# Side-chain swaps in a nanobody against a DUF6898 protein

The target was a DUF6898 domain-containing protein from Alphaproteobacteria.

Target sequence, possibly a single domain: MSMQSKNITLNEVLIEFRTIGKVTRVSAIDPITNTEVVTVGDTSRGRKELARVAEQKLRYVLSRNIDKISG

Starting nanobody, numbered sequentially like the target: QVQLQESGGGLVQAGSSLRLACAATGSTFNISRMGWYRQAPGKQRGMVAIIFSSGNTYYADSVKGRFTISRDNAKNTVYLQMNSLKPEDTATYYCHAVQYPDDIGSEGKYDYWGQGTQVTVSS

Computed backbone of the complex, before any changes:
Amino acid sequence: MSMQSKNITLNEVLIEFRTIGKVTRVSAIDPITNTEVVTVGDTSRGRKELARVAEQKLRYVLSRNIDKISG
Amino acid sequence: QVQLQESGGGLVQAGSSLRLACAATGSTFNISRMGWYRQAPGKQRGMVAIIFSSGNTYYADSVKGRFTISRDNAKNTVYLQMNSLKPEDTATYYCHAVQYPDDIGSEGKYDYWGQGTQVTVSS
Repeated sequence: MSMQSKNITLNEVLIEFRTIGKVTRVSAIDPITNTEVVTVGDTSRGRKELARVAEQKLRYVLSRNIDKISG
Repeated sequence: QVQLQESGGGLVQAGSSLRLACAATGSTFNISRMGWYRQAPGKQRGMVAIIFSSGNTYYADSVKGRFTISRDNAKNTVYLQMNSLKPEDTATYYCHAVQYPDDIGSEGKYDYWGQGTQVTVSS
């Protein structure tokens, strides 16, 4: 059955980009918990790298929220 | 700055359909996405459906194939068509919108929630 885990599965992370000039804003959303983080980066880094950074921030925030709830 | 007003909830029999609407008013430019969430007594608020400004949609597994989210840009209104309703769909349904600041370099965002509309599905 399910295990109790602090690991957060992000297979269903939603990503939205908005680019104006040299700046790209990235929204990474975990729809299960309704948790969203926003990061901003240089557009020249490319969407793949910018998304990876945003997902990393989301994983951090989600892990911290689980710790607070679990106590 | 943005006000959300839900409508279309009610009491229906299992198997019935309902269509929820959420009208957005106020400073509605820069809204990036809208969505529907629901909360039953004693449960956490959970995502039902999201629609992005791109038109892309996302659904909770429990409603896929039964619910459809859509957006009418002319009316600044988002809809949730709910078909084949089940007692488990009983909840308060909340409209949600996210608005980003005009400053693209900002990592901020604004979340707006409606007051909720009750959907009750009897067996």

All structures and binding effects described here were computed, and none was measured.

## Ile50Phe and Tyr100Met

The first step, Ile50Phe in CDR2 with Tyr100Met in CDR3, left predicted binding about the same. Ile50 had only grazed target Leu14, and phenylalanine made no lasting contact. Met100 preserved the tyrosine's packing against target Arg25 and Val38 but gave up its hydrogen bonds to Ser27 and Glu36. A new backbone hydrogen bond from binder Ser106 to target Arg25 may have compensated. The starting sequence remained the working design.

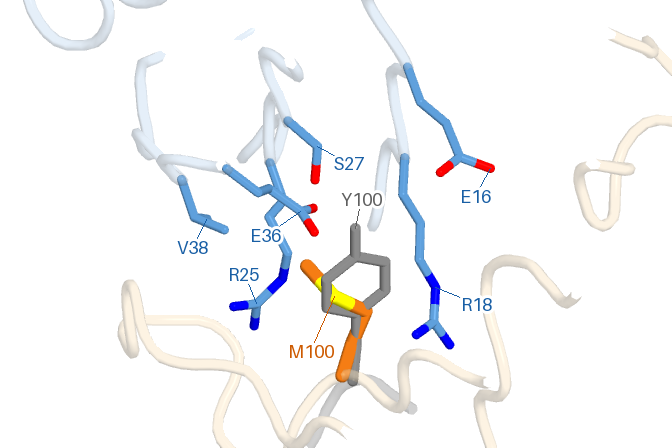
Tyr100Met, with the old side chain gray, the new one orange, and target residues including Arg25, Ser27, Glu36 and Val38 blue. In every panel, a dashed line is a polar contact in that particular model; the text goes by what most predictions agree on, which may be fewer bonds.

## Arg33Leu

Arg33Leu in CDR1 was predicted to be damaging. The arginine had lain against target Ile29 and formed a salt bridge with Glu36, whereas the leucine variant could not be placed reliably on the target. Leucine offers a nonpolar surface but no charge, so the missing salt bridge was a likely cause. Arg33 was retained.

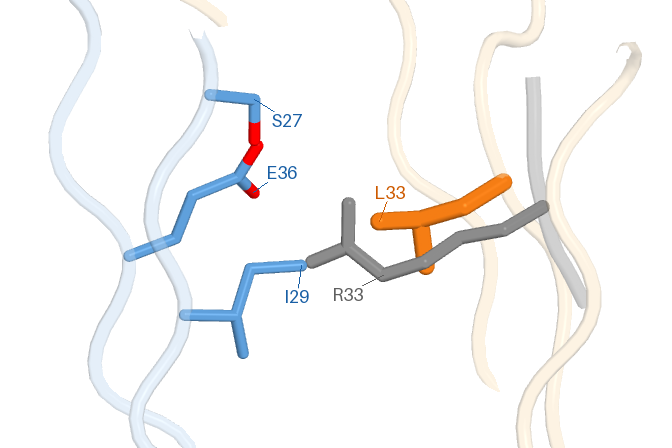
Arg33Leu beside target Ser27, Ile29 and Glu36.

## Ile104Pro and Lys109His

With Ile104Pro and Lys109His in CDR3, predicted binding was stronger. Proline kept the contact with target Ile20, while histidine extended the lysine's packing on target Glu36 to Val38. Hydrogen bonds appeared from binder Ser32 to target Glu16 and from the binder Pro101 backbone to target Arg25, and binder Asp61 no longer sat near the like-charged target Glu12. Proline may have stiffened the loop helpfully, although the swaps' contributions could not be separated. Both entered the working design.

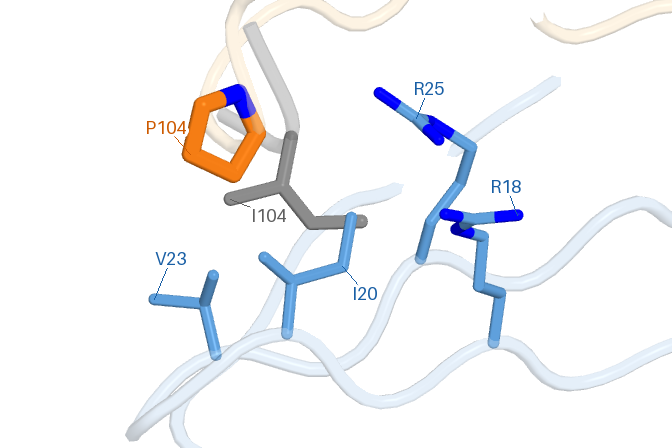
Ile104Pro among target Arg18, Ile20, Val23 and Arg25.

## Asp103Thr

Asp103Thr in CDR3 came out behind in the prediction and was dropped. Both residues hydrogen-bonded to target Arg25 through the backbone, so the contacts did not explain the difference.

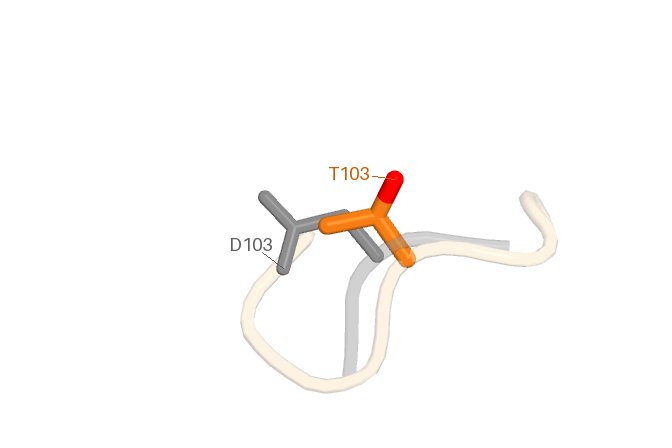
Asp103Thr, with no target residue near enough to be drawn.

## Pro104Ile and Glu107Leu

Combining Pro104Ile with Glu107Leu in CDR3 gave a design expected to be a weaker binder. Ile104 reached beyond target Ile20 to Arg18, Val23 and Arg25. Leu107 still lay along target Val38, Thr39 and Val40, but lacked the glutamate's hydrogen bond to the Val40 backbone and its salt bridge with Lys57. Binder Pro101 and His109 also lost contact with target Arg25 and Val38, respectively. The wider packing apparently could not offset these losses, and neither swap was kept.

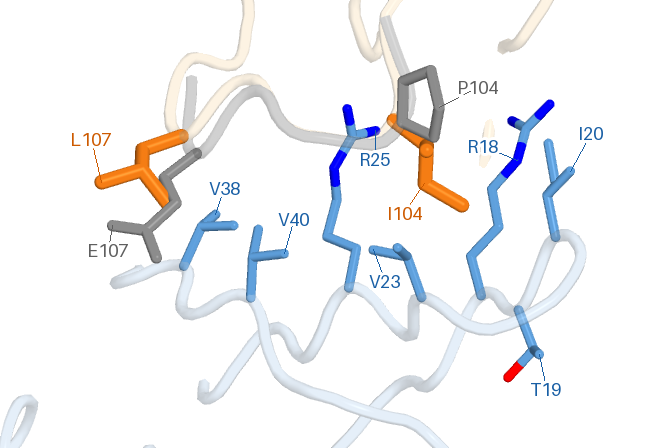
Glu107Leu and Pro104Ile near target Arg18, Ile20, Val23, Arg25, Val38 and Val40.

## Ser32Thr and Tyr100Glu

Predicted binding was weaker after Ser32Thr in CDR1 and Tyr100Glu. Thr32 rested against target Arg18 in place of the serine's hydrogen bond to Glu16. Glu100 formed salt bridges with target Arg18 and Arg25 but lost the hydrogen bonds to Ser27 and Glu36. Its charge may have been poorly suited to a site that also holds acidic residues, though the threonine could equally have been responsible. Both were discarded.

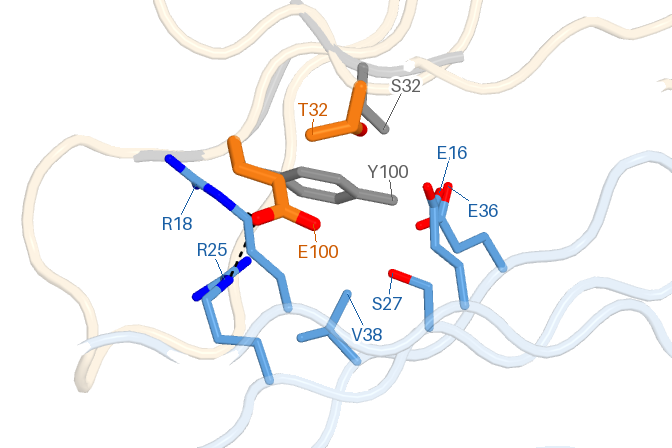
Tyr100Glu and Ser32Thr with target Glu16, Arg18, Arg25, Ser27, Glu36 and Val38.

## Gly108Leu

Gly108Leu in CDR3 was predicted to be advantageous and joined the working design. The contacts gave no clear reason: both residues merely brushed target Val38, and the backbone hydrogen bond from binder Pro101 to target Arg25 disappeared. Replacing a flexible glycine may have restricted the loop's motion.

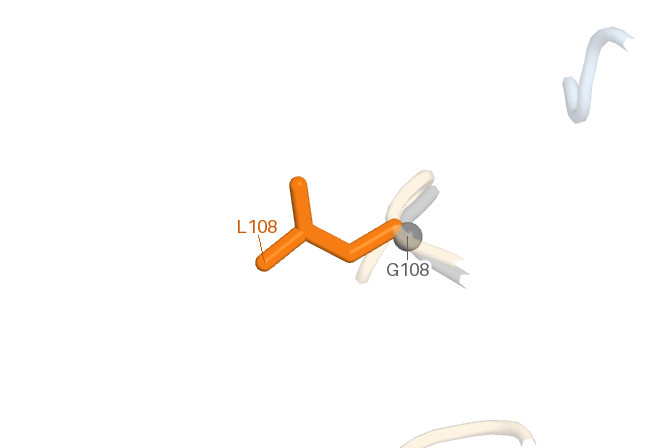
Gly108Leu, for which no target residue lies close enough to show.

## Pro104Val and His109Tyr

Pro104Val with His109Tyr came out far behind in the prediction. Valine added target Val23 to the Ile20 contact, tyrosine kept the histidine's packing and added a hydrogen bond to the target Glu36 backbone, and binder Asp111 was no longer close to that acidic residue. These seemingly favorable changes did not account for the result, which might reflect the loss of proline's constraint on the loop. The working design stayed as it was.

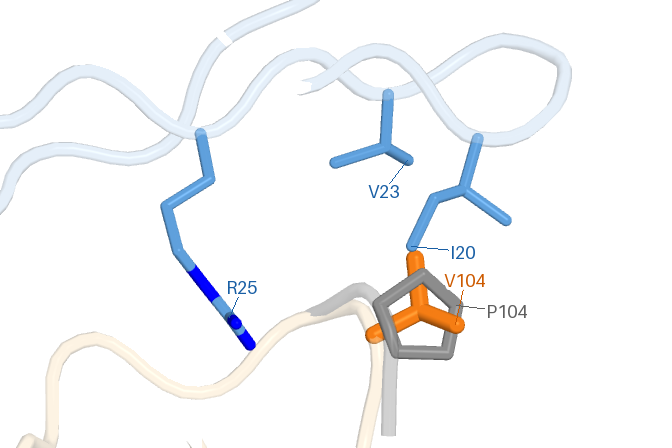
Pro104Val next to target Ile20, Val23 and Arg25.

## Phe52Tyr and Glu107Ala

The pairing of Phe52Tyr in CDR2 with Glu107Ala was expected to give a much weaker binder, and no dependable bound arrangement emerged. Phe52 had packed against target Leu14 and Glu16. Glu107 had run along target Val38 to Val40 and paired with Lys57, which the short, uncharged alanine could not be expected to reproduce. That loss was a plausible cause, but the tyrosine's share was unknown. Neither swap was carried forward.

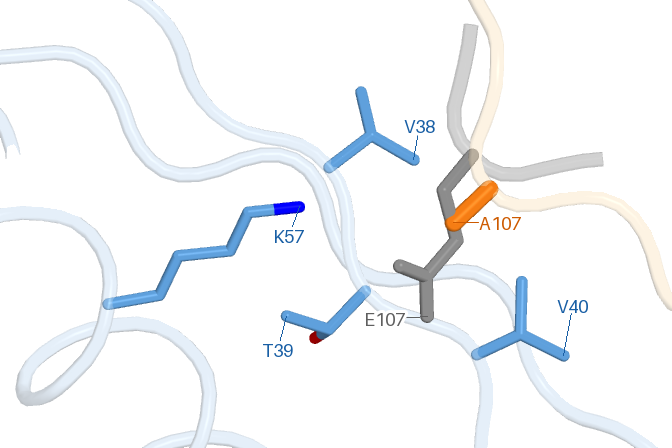
Glu107Ala facing target Val38, Thr39, Val40 and Lys57.

## Ile50Leu

Ile50Leu was predicted to be tolerated, with little change in either direction. Isoleucine had lightly touched target Leu14 and Pro31, and leucine touched only Leu14, as lightly. Exchanging similar nonpolar residues at such a marginal contact probably mattered little. The working design kept Ile50.

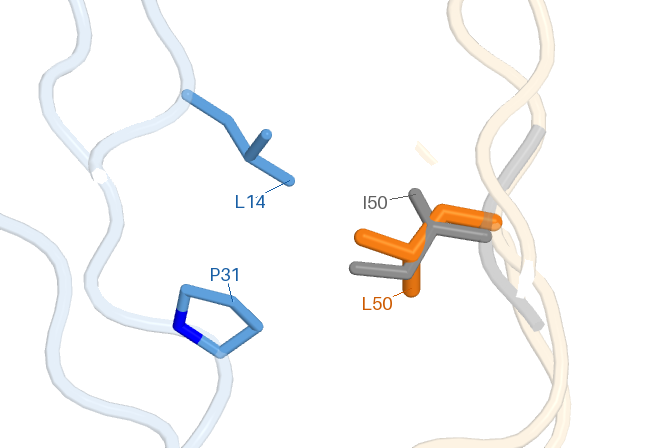
Ile50Leu alongside target Leu14 and Pro31.

## Pro104Asp and Ser106Gly

Pro104Asp and Ser106Gly in CDR3 were together predicted to be severely damaging, leaving the binder's position on the target uncertain. Pro104 had rested on target Ile20, while Ser106 had only skimmed target Val38 and Val40. Aspartate would bring a charge to a nonpolar patch, and both swaps could loosen the loop. The pair was rejected.

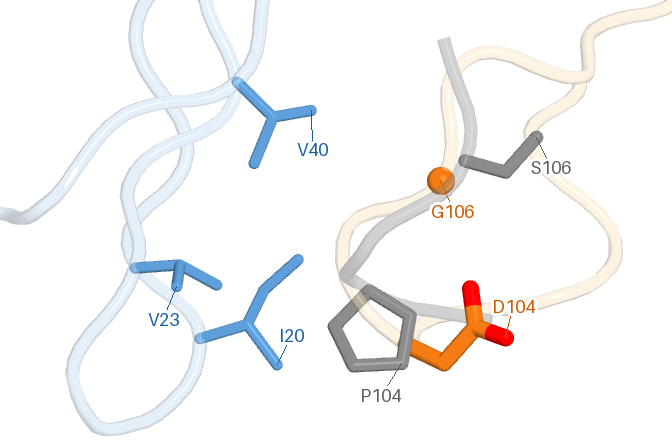
Pro104Asp and Ser106Gly near target Ile20, Val23 and Val40.

## Val98Thr and His109Phe

After Val98Thr and His109Phe, both in CDR3, predicted binding was weaker. Threonine turned a faint contact with target Glu36 into a hydrogen bond, and phenylalanine covered target Glu36 and Val38 as histidine had. No lost contact explained the decline, although histidine's smaller, polar ring may sit better beside a carboxylate. Val98 and His109 stayed.

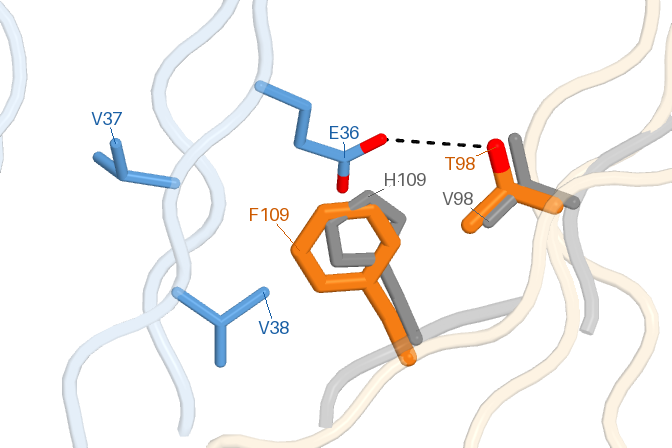
His109Phe and Val98Thr by target Glu36, Val37 and Val38.

## Tyr100Trp and Glu107Asp

A design carrying Tyr100Trp and Glu107Asp was expected to be a far weaker binder and was set aside. Tryptophan packed against target Glu16, Arg18 and Arg25, abandoning the tyrosine's contacts with Ser27 and Glu36. Asp107 touched only target Val38. It had the glutamate's charge but was apparently too short to reach Lys57 or the Val40 backbone. New hydrogen bonds from binder Asn30 and the Leu108 backbone, to target Arg18 and Arg25 respectively, did not appear to compensate.

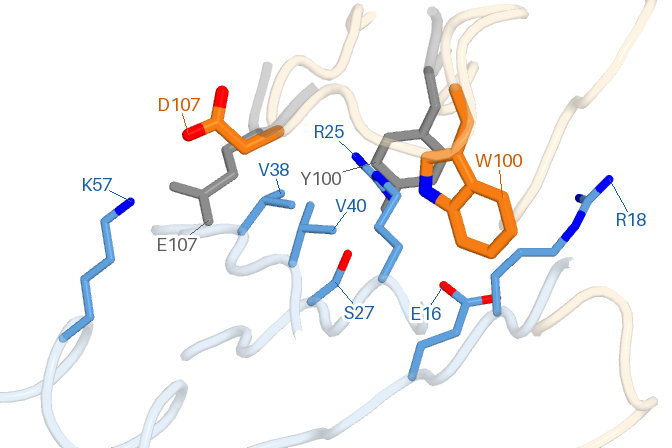
Tyr100Trp and Glu107Asp with target residues including Glu16, Arg18, Arg25, Val38, Val40 and Lys57.

## Tyr100Phe

Tyr100Phe came out about level in the prediction. The ring still lay against target Arg25, but the hydrogen bonds to Ser27 and Glu36 and the packing on Glu36 were gone. The hydroxyl therefore seemed to add little overall, perhaps because polar groups must shed water to form such bonds. Tyr100 remained in the working design.

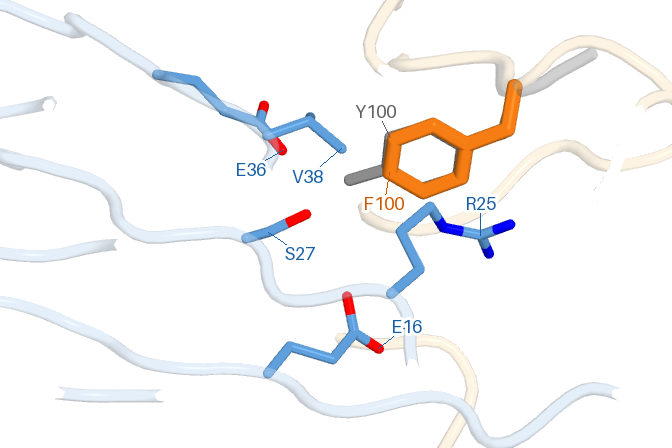
Tyr100Phe amid target Glu16, Arg25, Ser27, Glu36 and Val38.

## Asn56Asp and Tyr100Trp

Asn56Asp in CDR2, combined with Tyr100Trp, was predicted to be damaging. Neither residue at binder position 56 made a persistent target contact. Tryptophan again turned toward target Glu16, Arg18 and Arg25 and away from Ser27 and Glu36, while the binder Leu108 backbone bonded to target Arg25. The larger ring may have fitted poorly, although an effect of the added charge could not be excluded. Neither swap was adopted.

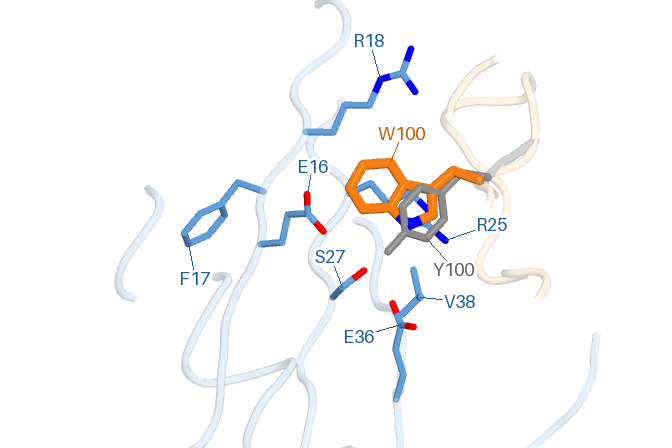
Tyr100Trp surrounded by target residues including Glu16, Arg18, Arg25, Ser27 and Glu36.

## Ile50Leu and Gly105Tyr

Ile50Leu together with Gly105Tyr in CDR3 came out ahead in the prediction. Leu50 again only grazed target Leu14. Gly105 had made slight contact with target Val40, whereas tyrosine laid its ring against Val23. Because Ile50Leu alone had been neutral in the same background, the gain probably came from the tyrosine covering this nonpolar surface. Both swaps were carried forward.

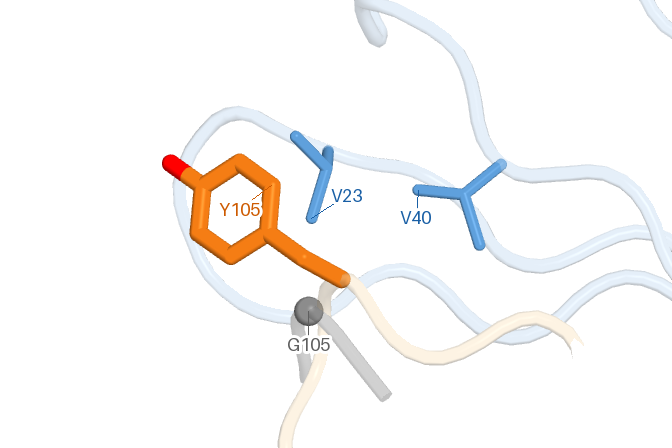
Gly105Tyr near target Val23 and Val40.

## Arg33Lys and Phe52Tyr

Predicted binding was weaker with Arg33Lys and Phe52Tyr. Lysine preserved both the packing on target Ile29 and the salt bridge with Glu36. Tyr52 kept target Glu16 but lost Leu14, and binder Tyr58 lost target Pro31, while binder Ser54 and Asn56 gained hydrogen bonds to target Glu16. Trading nonpolar packing for polar contacts may have been costly, though neither swap could be singled out. The working design was unchanged.

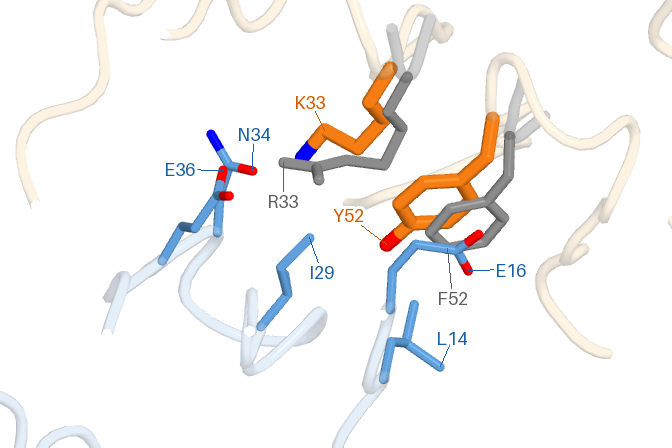
Phe52Tyr and Arg33Lys with target Leu14, Glu16, Ile29, Asn34 and Glu36.

## Arg33Gly

Arg33Gly came out far behind in the prediction and was not kept. Glycine held neither target Ile29 nor Glu36. Binder Phe52 shifted from target Leu14 to Ile29, binder Tyr58 lost target Pro31, and binder Asn56 bonded to target Glu16. The arginine thus seemed to supply a salt bridge and also to keep neighboring CDR2 in position.

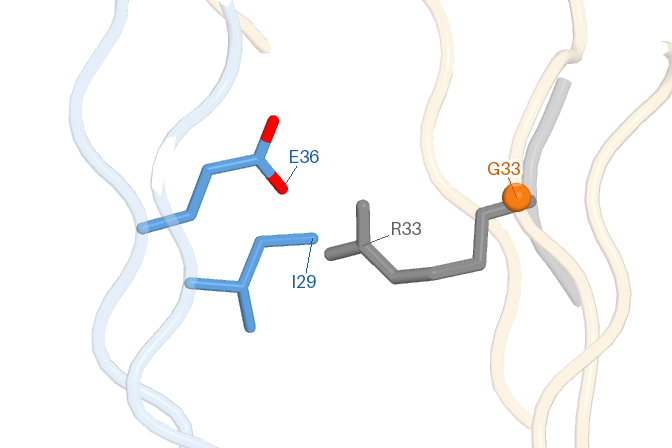
Arg33Gly opposite target Ile29 and Glu36.

## The resulting design

The best design carried Ile50Leu, Ile104Pro, Gly105Tyr, Gly108Leu and Lys109His. It was expected to be a much stronger binder than the starting nanobody, and its interface was modelled with confidence.

Final sequence: QVQLQESGGGLVQAGSSLRLACAATGSTFNISRMGWYRQAPGKQRGMVALIFSSGNTYYADSVKGRFTISRDNAKNTVYLQMNSLKPEDTATYYCHAVQYPDDPYSELHYDYWGQGTQVTVSS

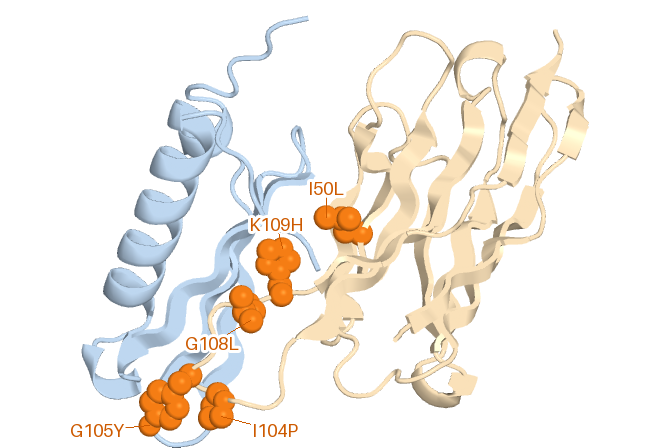
The final complex, with the target pale blue, the binder pale orange and the side chains that differ from the start as orange spheres.

## What the predictions favored for this target

The predictions favored a long, positive side chain at binder position 33, against target Ile29 and Glu36, and glutamate at 107, long enough to reach target Lys57 and the Val40 backbone. Leucine and glycine at 33 each weakened predicted binding, as did every pair of swaps that replaced Glu107.

Ring side chains carried much of the remaining interface. Binder Phe52 and Tyr58 covered the target's Leu14, Glu16 and Pro31 region, Pro104 met target Ile20, Tyr105 met target Val23, and His109 lay on target Glu36 and Val38. Framework Tyr37 and Trp113, neither of them varied, contacted target Asn34. Binder position 100 accepted tyrosine or phenylalanine against target Arg25, and position 50 was permissive toward the nonpolar residues tried. Leucine was preferred to glycine at 108, and aspartate to threonine at 103, for reasons the contacts did not reveal.

Tryptophan or glutamate at 100, tyrosine at 52, and replacements for Pro104 or His109 appeared best avoided, although each was tested only alongside another swap. Extra hydrogen bonds or salt bridges were not enough to improve predicted binding, and the favored designs kept the existing charge pairs while adding nonpolar contact and, possibly, rigidity in CDR3.